A proline near the C-terminus of the target, a PIN domain-containing protein from Bacteroidota, lay where two loops of the starting nanobody met. CDR1 and CDR2 both touched it, while CDR3 reached across neighboring helices. None of these binders was made or assayed, and all structures and binding effects were computed.

Target sequence: MKDREIKVIFDTNVWISFLIGKSLSKLKHLISNGVVKIVTTDQLLLEIKKVSQREKLKKYFPPDSVNDLIDLLESIAVKVEISPTHFVSRDPKDNFLLDLIDYAKADFLVTGDKDLLELNPFKTAQIVTPSTFASVLERY

Starting nanobody: QVQLVESGGGLVRTGGSLRLSCAASGSSNYIFIAKWYRQAPGLQREWIATIGTILFTKYASSVEGRFTGSRENEETVYLYLNNLEPEDTAVYYCEVFPISDDDDYWGQGTQVTVSS

Modelled complex:
């Protein structure tokens, strides 16, 4: 049906949830089959590292699993350089995700953040919850 | 601040069914993952189910086929317990993931008692 990859931004919590749920292998299949193309930026990679170092989360992560995720993203994701141009979210630290949408022409931003969800749609992207995005994936 | 409430426990006979619920009280945050555990008296907590985000739900072998997890909405998940056996008697806990440094994501638990 579609002959183009879906460009997707997952926010930090989505990435952390993949680690906690040990579900990265299923995501790798979607990437290798050409369904999904991951879009990221250095700021998001740094945030993943920072959040994963919280003491209450460390117990869920096998040794090196976070570094393995970062290495994977460095090798397979489209990493985009961004500059601050959007200040519409009430949480300033989330504005870089809006910049990433714009610079990468992303198709989706997947997030649980209600401030971002209220902006749906934004530029080229639908801003959706993980549950909604799962429904999108079922069509492929 | 997120507060977890487990509910739906009770006393049932062998072969009975219950629906447990895990709700994030006082929060508008999305539950990314809910993990269910149970603890019988004198034993350590045992993982039994993960209701995941996006791509999977997983079960421990001891409950697979009998227990089913589902998401009701952004802030509530269920665990359906079917064909209950006396060995399923325990306090059932859920643990959810949203990001917060300040809280343990365990509730007080809900008691399930299965009689012969």
């Amino acid at each position: 049906m579609k002959d183009r990859e879906i460009k997707v931004i997952f926010d930090t919590n989505v990435w952390i949830s993949f680690l906690i749920g040990k579900s990265l292998s299923k995501l790798k299949h979607l990437i290798s089959n050409g369904v999904v193309k991951i879009v990221t930026t250095d700021q998001l990679l740094l945030e993943i590292k920072k959040v994963s170092q919280r003491e209450k989360l460390k117990k869920y992560f096998p040794p090196d699993s976070v570094n393995d995720l970062i290495d994977l993203l460095e090798s397979i994701a489209v990493k985009v350089e961004i500059s601050p141009t959007h200040f519409v979210s009430r949480d300033p630290k989330d504005n870089f995700l809006l910049d990433l949408i714009d610079y990468a022409k992303a198709d989706f931003l997947v997030t649980g953040d209600k401030d971002l969800l209220e902006l749906n749609p934004f530029k080229t992207a639908q801003i959706v919850t993980p549950s909604t995005f799962a429904s999108v994936l079922e069509r492929y | 601040q997120v507060q977890l409430v487990e509910s739906g426990g009770g006393l049932v006979r062998t072969g009975g069914s219950l629906r447990l619920s895990c709700a994030a009280s006082g929060s508008s945050n999305y539950i990314f993952i809910a993990k269910w555990y149970r603890q019988a008296p004198g034993l350590q907590r045992e993982w039994i189910a993960t209701i995941g985000t996006i791509l999977f739900t997983k079960y421990a072998s001891s409950v697979e086929g009998r227990f089913t997890g589902s998401r009701e909405n952004e802030e509530t998940v269920y665990l359906y317990l079917n064909n209950l056996e006396p060995e399923d008697t325990a306090v059932y806990y859920c643990e959810v993931f949203p990001i917060s440094d300040d809280d343990d994501y365990w509730g007080q638990g809900t008691q399930v008692t299965v009689s012969s």

Residues were numbered sequentially along each chain, not by an antibody scheme. Each trial applied swaps to the template, the best design up to that point.

In the first trial, the F32L and F97I variant was predicted to bind far less favorably than the template and could not be placed reliably. Binder Phe32 had rested against target Asn13, Val14 and Pro130, and binder Phe97 against target Ile16, Ile20 and Leu57. The smaller side chains probably covered these patches less well, though neither swap was tried alone.

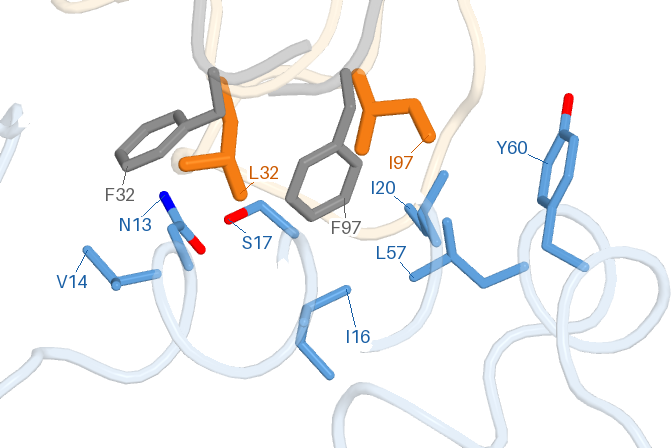
F32L and F97I laid onto the earlier pose near target Asn13, Val14, Ile20 and Leu57, with old side chains gray, new ones orange and target residues blue. The close-ups each come from a single predicted structure, whose polar contacts are dashed; a bond that most other predictions lack is treated as absent in the text.

Y30S with F56M was predicted to be detrimental, and again the binder's position was uncertain. Binder Tyr30 had covered target Pro130 and hydrogen-bonded to Ser131, while binder Phe56 had lain along target Gly21, Ser23 and Lys26. The loss of either flat ring could have contributed.

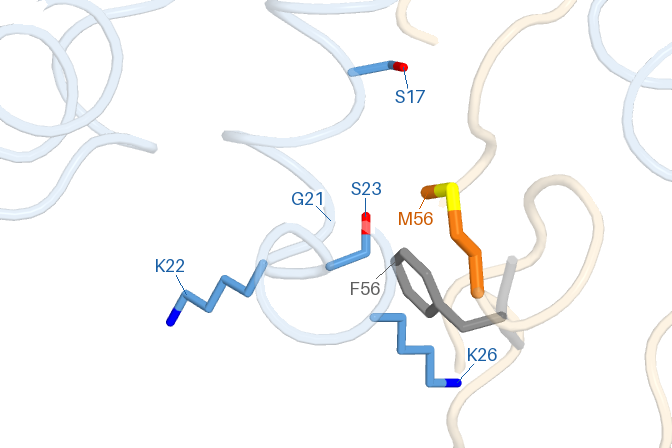
F56M laid onto the earlier pose near target Gly21, Ser23 and Lys26.

For I54F with K58D, predicted affinity went up, and this variant became the template. In CDR2, Ile54 had touched target Phe18 and Pro130, and the larger Phe54 also reached Phe10 and Phe133. Binder residue 58 made little contact before or after, so fuller occupation of this aromatic pocket was the likelier cause.

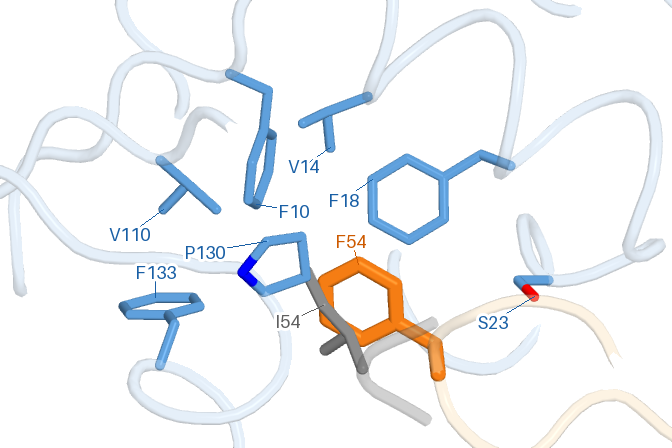
I54F among target Phe10, Phe18, Pro130 and Phe133.

With N29T, I31E and K35M, modelled binding weakened. Binder Ile31 had sat against target Val14 and Pro130. Glu31 gave up those contacts and, despite hydrogen bonds to target Asn13 and Gly112, brought its negative charge close to Asp11, a plausible source of repulsion. Binder Thr29 and Met35 only grazed the target.

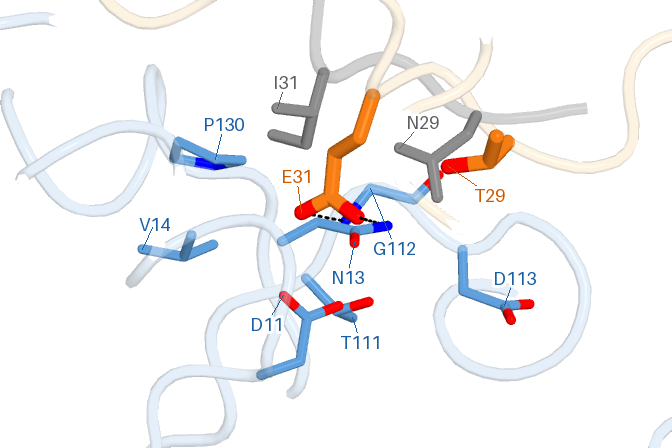
I31E and N29T near target Asp11, Asn13, Gly112 and Pro130.

The binder carrying I33R fell far short of the template in predicted binding and had no dependable placement. Binder Ile33 had leaned on target Ile20, a nonpolar contact that probably could not accommodate a long, charged side chain.

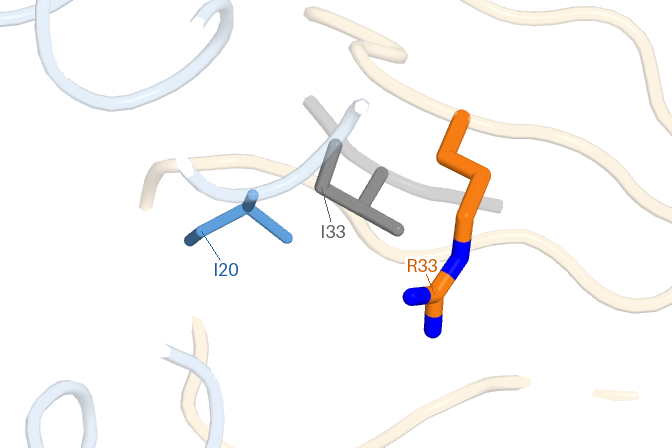
I33R beside target Ile20.

F54T with D104Y made predicted binding much weaker and left the complex poorly defined. Threonine was presumably too small and polar for the pocket that binder Phe54 had filled. Tyrosine also could not replace the salt bridge from binder Asp104 to target Lys56.

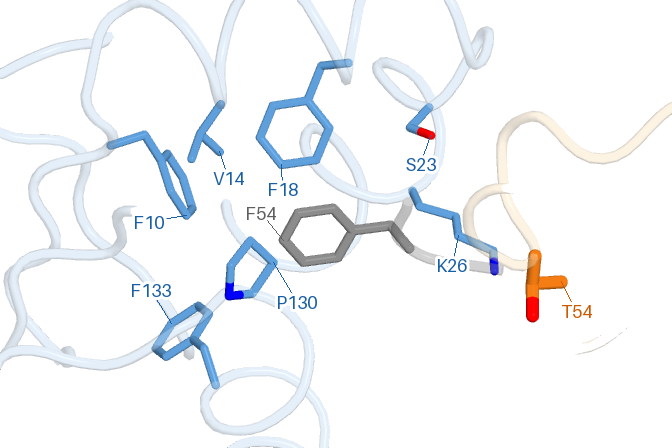
F54T laid onto the earlier pose among target Phe10, Phe18 and Phe133.

The S28I and F56Y variant was predicted to bind less favorably than the template. Binder Ser28 had shared a backbone hydrogen bond with target Lys114. Ile28 made no lasting contact, and its CDR1 neighbors lost their hold on target Gly112 and Lys114. Binder Tyr56 kept the old ring's contacts and added target Ser23, which pointed to the CDR1 swap as the likelier cost.

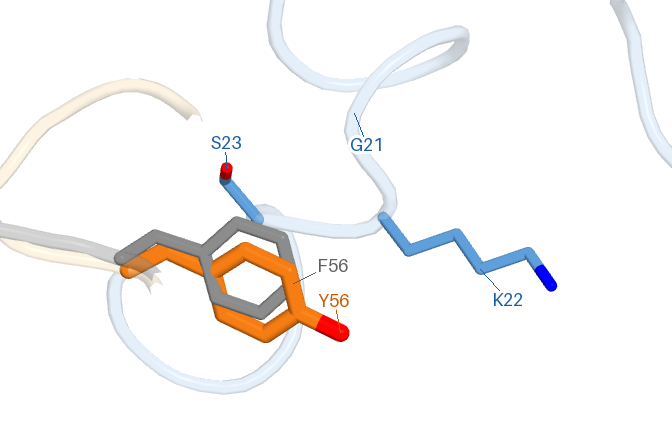
F56Y near target Gly21, Lys22 and Ser23, with the old binder laid onto the new pose.

I99R was predicted to be neutral. In CDR3, Ile99 had contacted target Asn13, Ile16 and Ser17, whereas Arg99 only brushed Asn13 and Asp113. The binder settled differently, bringing its Tyr30 onto target Pro130 and its Phe32 onto Asn13, which may have offset the loss.

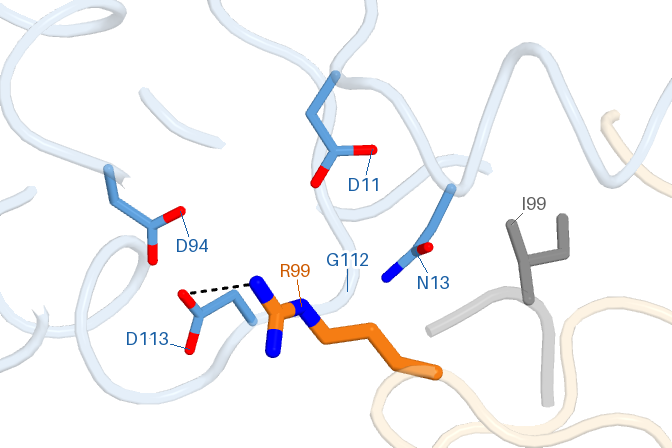
I99R near target Asp11, Asn13 and Asp113, with the old binder laid onto the new pose.

For S27M, I31L and L55F, computed affinity stayed about level, and the template was retained. Binder Met27 preserved a backbone hydrogen bond to target Lys114, which needed no particular side chain, and binder Leu31 reproduced the contacts of isoleucine. Binder Phe55 met target Ser23 and Lys26 without evident benefit.

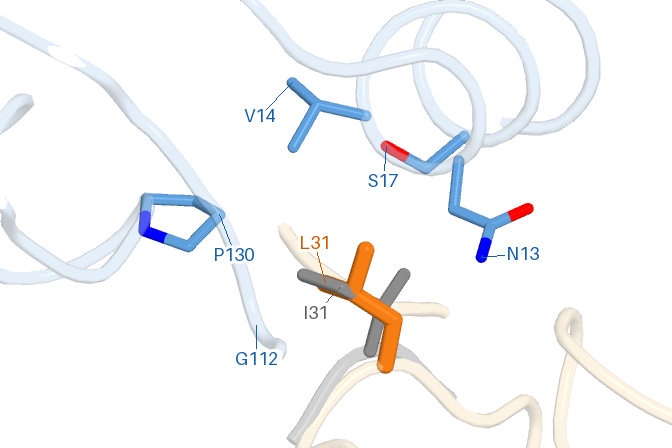
I31L against target Asn13, Val14, Gly112 and Pro130.

With T53S, F54I and F56Y, predicted binding declined. Binder Ile54 still touched target Phe18 and Pro130 but no longer reached Phe10 or Phe133, consistent with a pocket that preferred a ring. Binder Ser53 also lacked threonine's hydrogen bond to target Ser17, while binder Tyr56 kept the previous contacts.

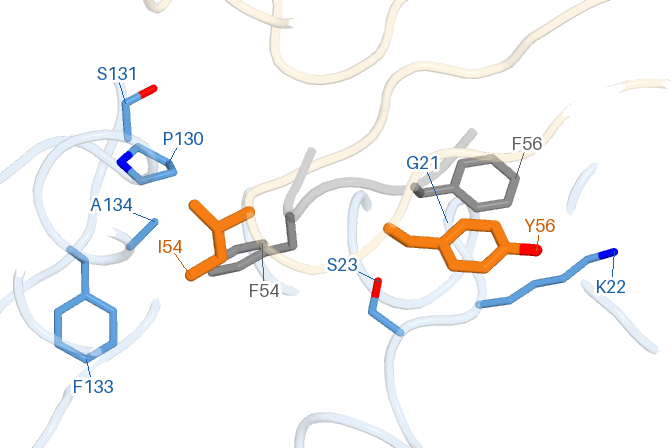
F54I and F56Y near target Gly21, Lys22, Pro130 and Phe133.

The binder carrying F54Q, D102W and D104W greatly underperformed the template in the model and found no convincing orientation. Glutamine put a polar amide in place of the pocket-filling ring, and the tryptophans removed the acids that had paired with target Arg54 and Lys56. These costs could not be separated.

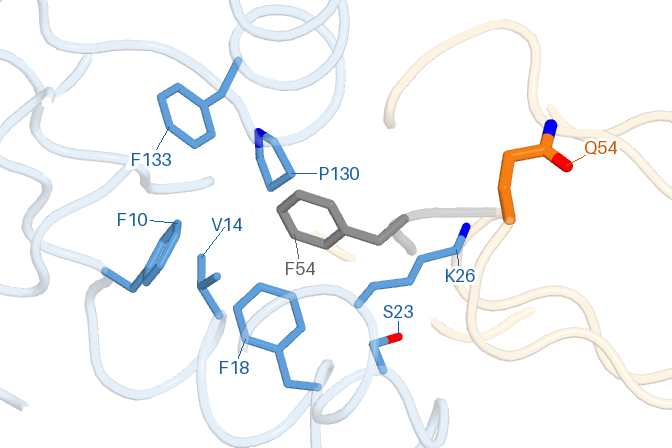
F54Q laid onto the earlier pose among target Phe10, Phe18 and Phe133.

F32Y, T53S and D102E made predicted binding stronger, and all three were carried forward. Binder Phe32 had made no persistent contact in the template. As the binder repositioned, Tyr32 lay against target Asn13, Val14 and Pro130 and hydrogen-bonded to Asp11 and the Gly112 backbone, suggesting that a hydroxyl suited this partly polar patch. Binder Ser53 traded a hydrogen bond to target Ser17 for contact with Phe18, and binder Glu102 traded the salt bridge to target Arg54 for a backbone hydrogen bond to Lys56. No swap could be credited alone.

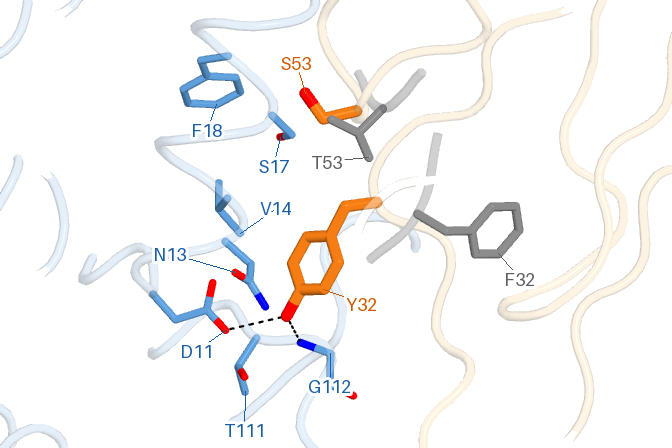
F32Y and T53S near target Asp11, Asn13, Phe18 and Gly112.

The Y30L, I33P and E95D variant was predicted to bind less favorably than this new template. Binder Leu30 touched target Gly112 and Lys114 but left Thr129, Pro130 and Ser131, and binder Tyr32 lost contacts as the complex rearranged. Binder Asp95, apparently too short, missed target Tyr60, which glutamate had reached. Binder Pro33 retained the contacts of isoleucine.

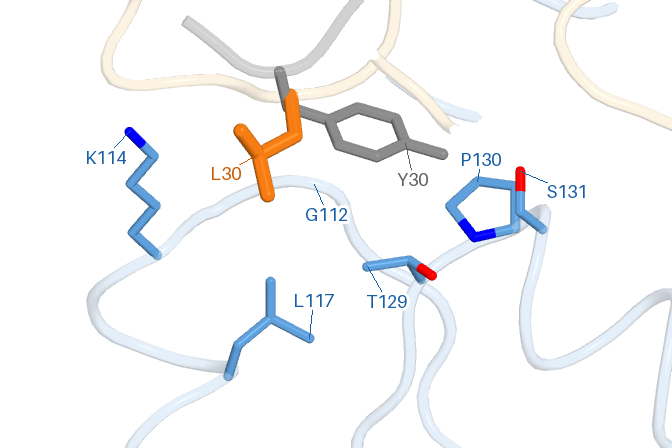
Y30L near target Gly112, Lys114, Pro130 and Ser131.

Y30D, L55Q and F97W were predicted to be strongly detrimental together. Binder Asp30 kept only a faint contact with target Gly112, and binder Gln55 lost a backbone hydrogen bond to target Lys26. Binder Trp97 held target Ile20 but not Asn13, Ile16 or Leu57, so a larger ring did not give better coverage.

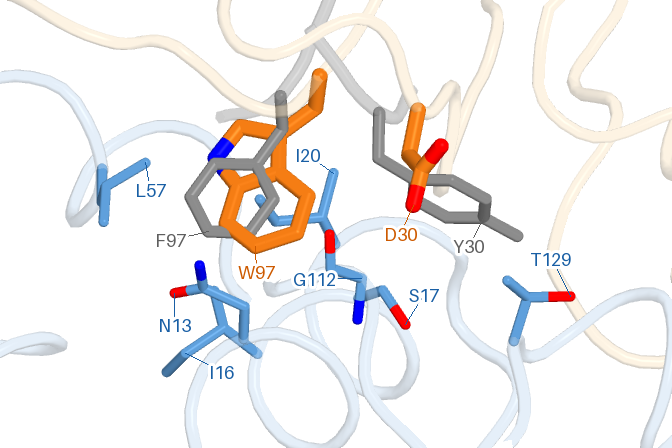
F97W and Y30D near target Ile16, Ile20, Leu57 and Gly112.

For D104E, predicted affinity was essentially flat. In this template, binder Asp104 only skimmed target Lys56 and Lys59, and Glu104 formed no stable contact, so there was probably little to lose.

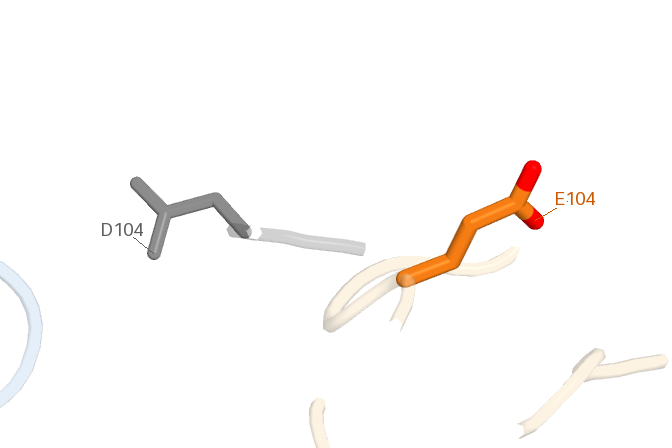
D104E, with the old binder laid onto the new pose and no target residue close enough to draw.

With Y30F, modelled binding held steady, and tyrosine was kept. Binder Phe30 lost both hydrogen bonds to target Ser131 but still covered Gly112, Thr129 and Pro130. The ring therefore seemed to matter more than its hydroxyl.

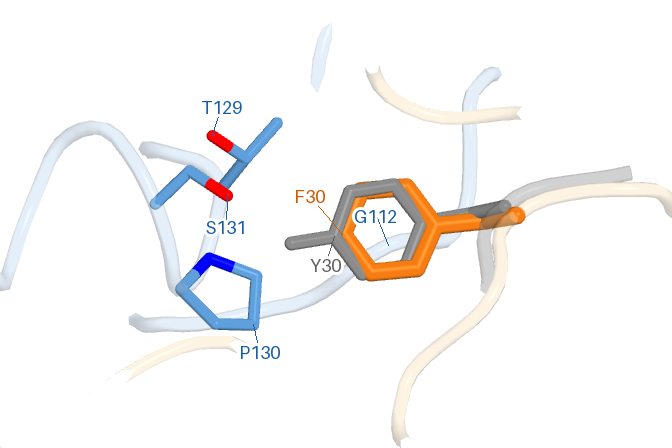
Y30F beside target Gly112, Thr129, Pro130 and Ser131.

The binder carrying F56Y alone roughly matched the template in predicted binding and was not adopted. Both rings lay along target Gly21 and Ser23, with tyrosine touching Lys22 instead of Lys26. This tolerance suggested that the accompanying swaps had caused the earlier declines involving F56Y, although the template had since changed.

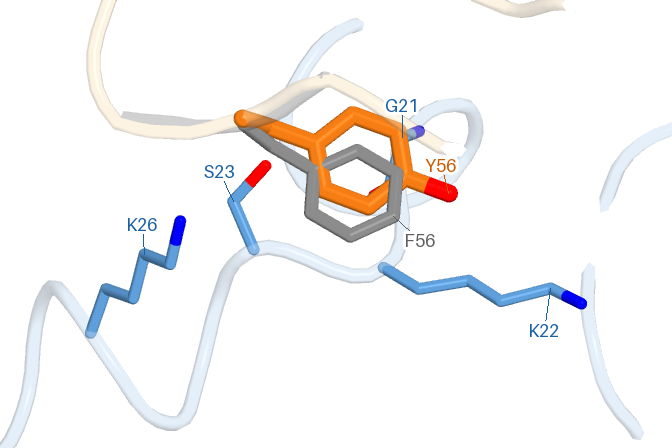
F56Y along target Gly21, Lys22, Ser23 and Lys26.

E95W made predicted binding stronger and was kept. Binder Glu95 had touched and hydrogen-bonded to target Tyr60. Trp95 gave up the bond but rested against the same residue, presumably offering its ring a broader nonpolar face. Elsewhere, binder Phe54 gained target Leu27 and Leu30 while binder Tyr32 lost its hydrogen bond to target Asp11, so the benefit may not have been purely local.

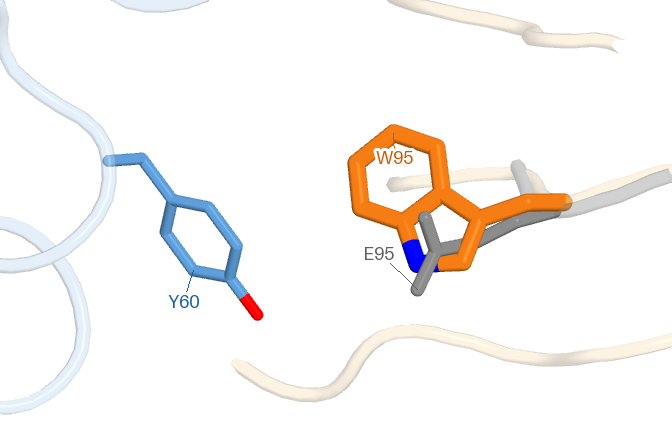
E95W beside target Tyr60, with the old binder laid onto the new pose.

This variant was the best overall. It carried F32Y, T53S, I54F, K58D, E95W and D102E, had a well-defined modelled interface, and was predicted to bind far better than the starting nanobody.

Final nanobody: QVQLVESGGGLVRTGGSLRLSCAASGSSNYIYIAKWYRQAPGLQREWIATIGSFLFTDYASSVEGRFTGSRENEETVYLYLNNLEPEDTAVYYCWVFPISDEDDYWGQGTQVTVSS

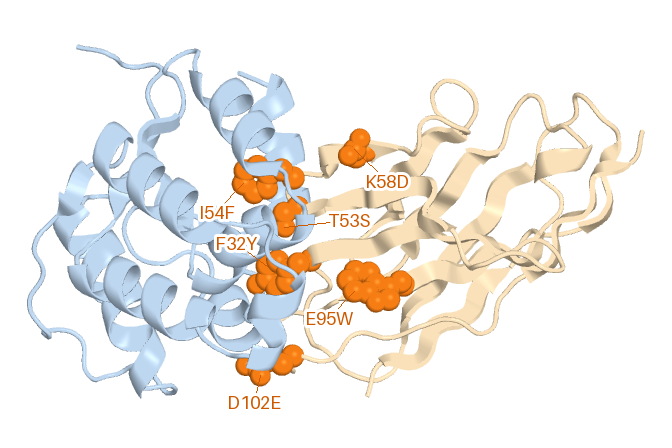
The final complex, with the target pale blue, the binder pale orange and side chains that differ from the start as orange spheres.

The predictions favored a binder built around well-fitted aromatic rings. These were phenylalanine at binder position 54 in the pocket of target Phe10, Phe18 and Phe133, tyrosine or phenylalanine at 30 over target Pro130, and tryptophan at 95 against target Tyr60. Either tyrosine or phenylalanine served at 56. With less direct evidence, they favored tyrosine at 32 near target Asn13 and Val14, and phenylalanine at 97 against target Ile20 and Leu57. Aliphatic side chains suited binder positions 31 and 33, and acidic CDR3 residues complemented target Arg54 and Lys56.

The clearest swap to avoid was arginine at binder position 33. Combined swaps also argued against smaller or polar residues at 54, loss of the ring at 30, an acid at 31 near target Asp11, and replacing phenylalanine at 97 with isoleucine or tryptophan.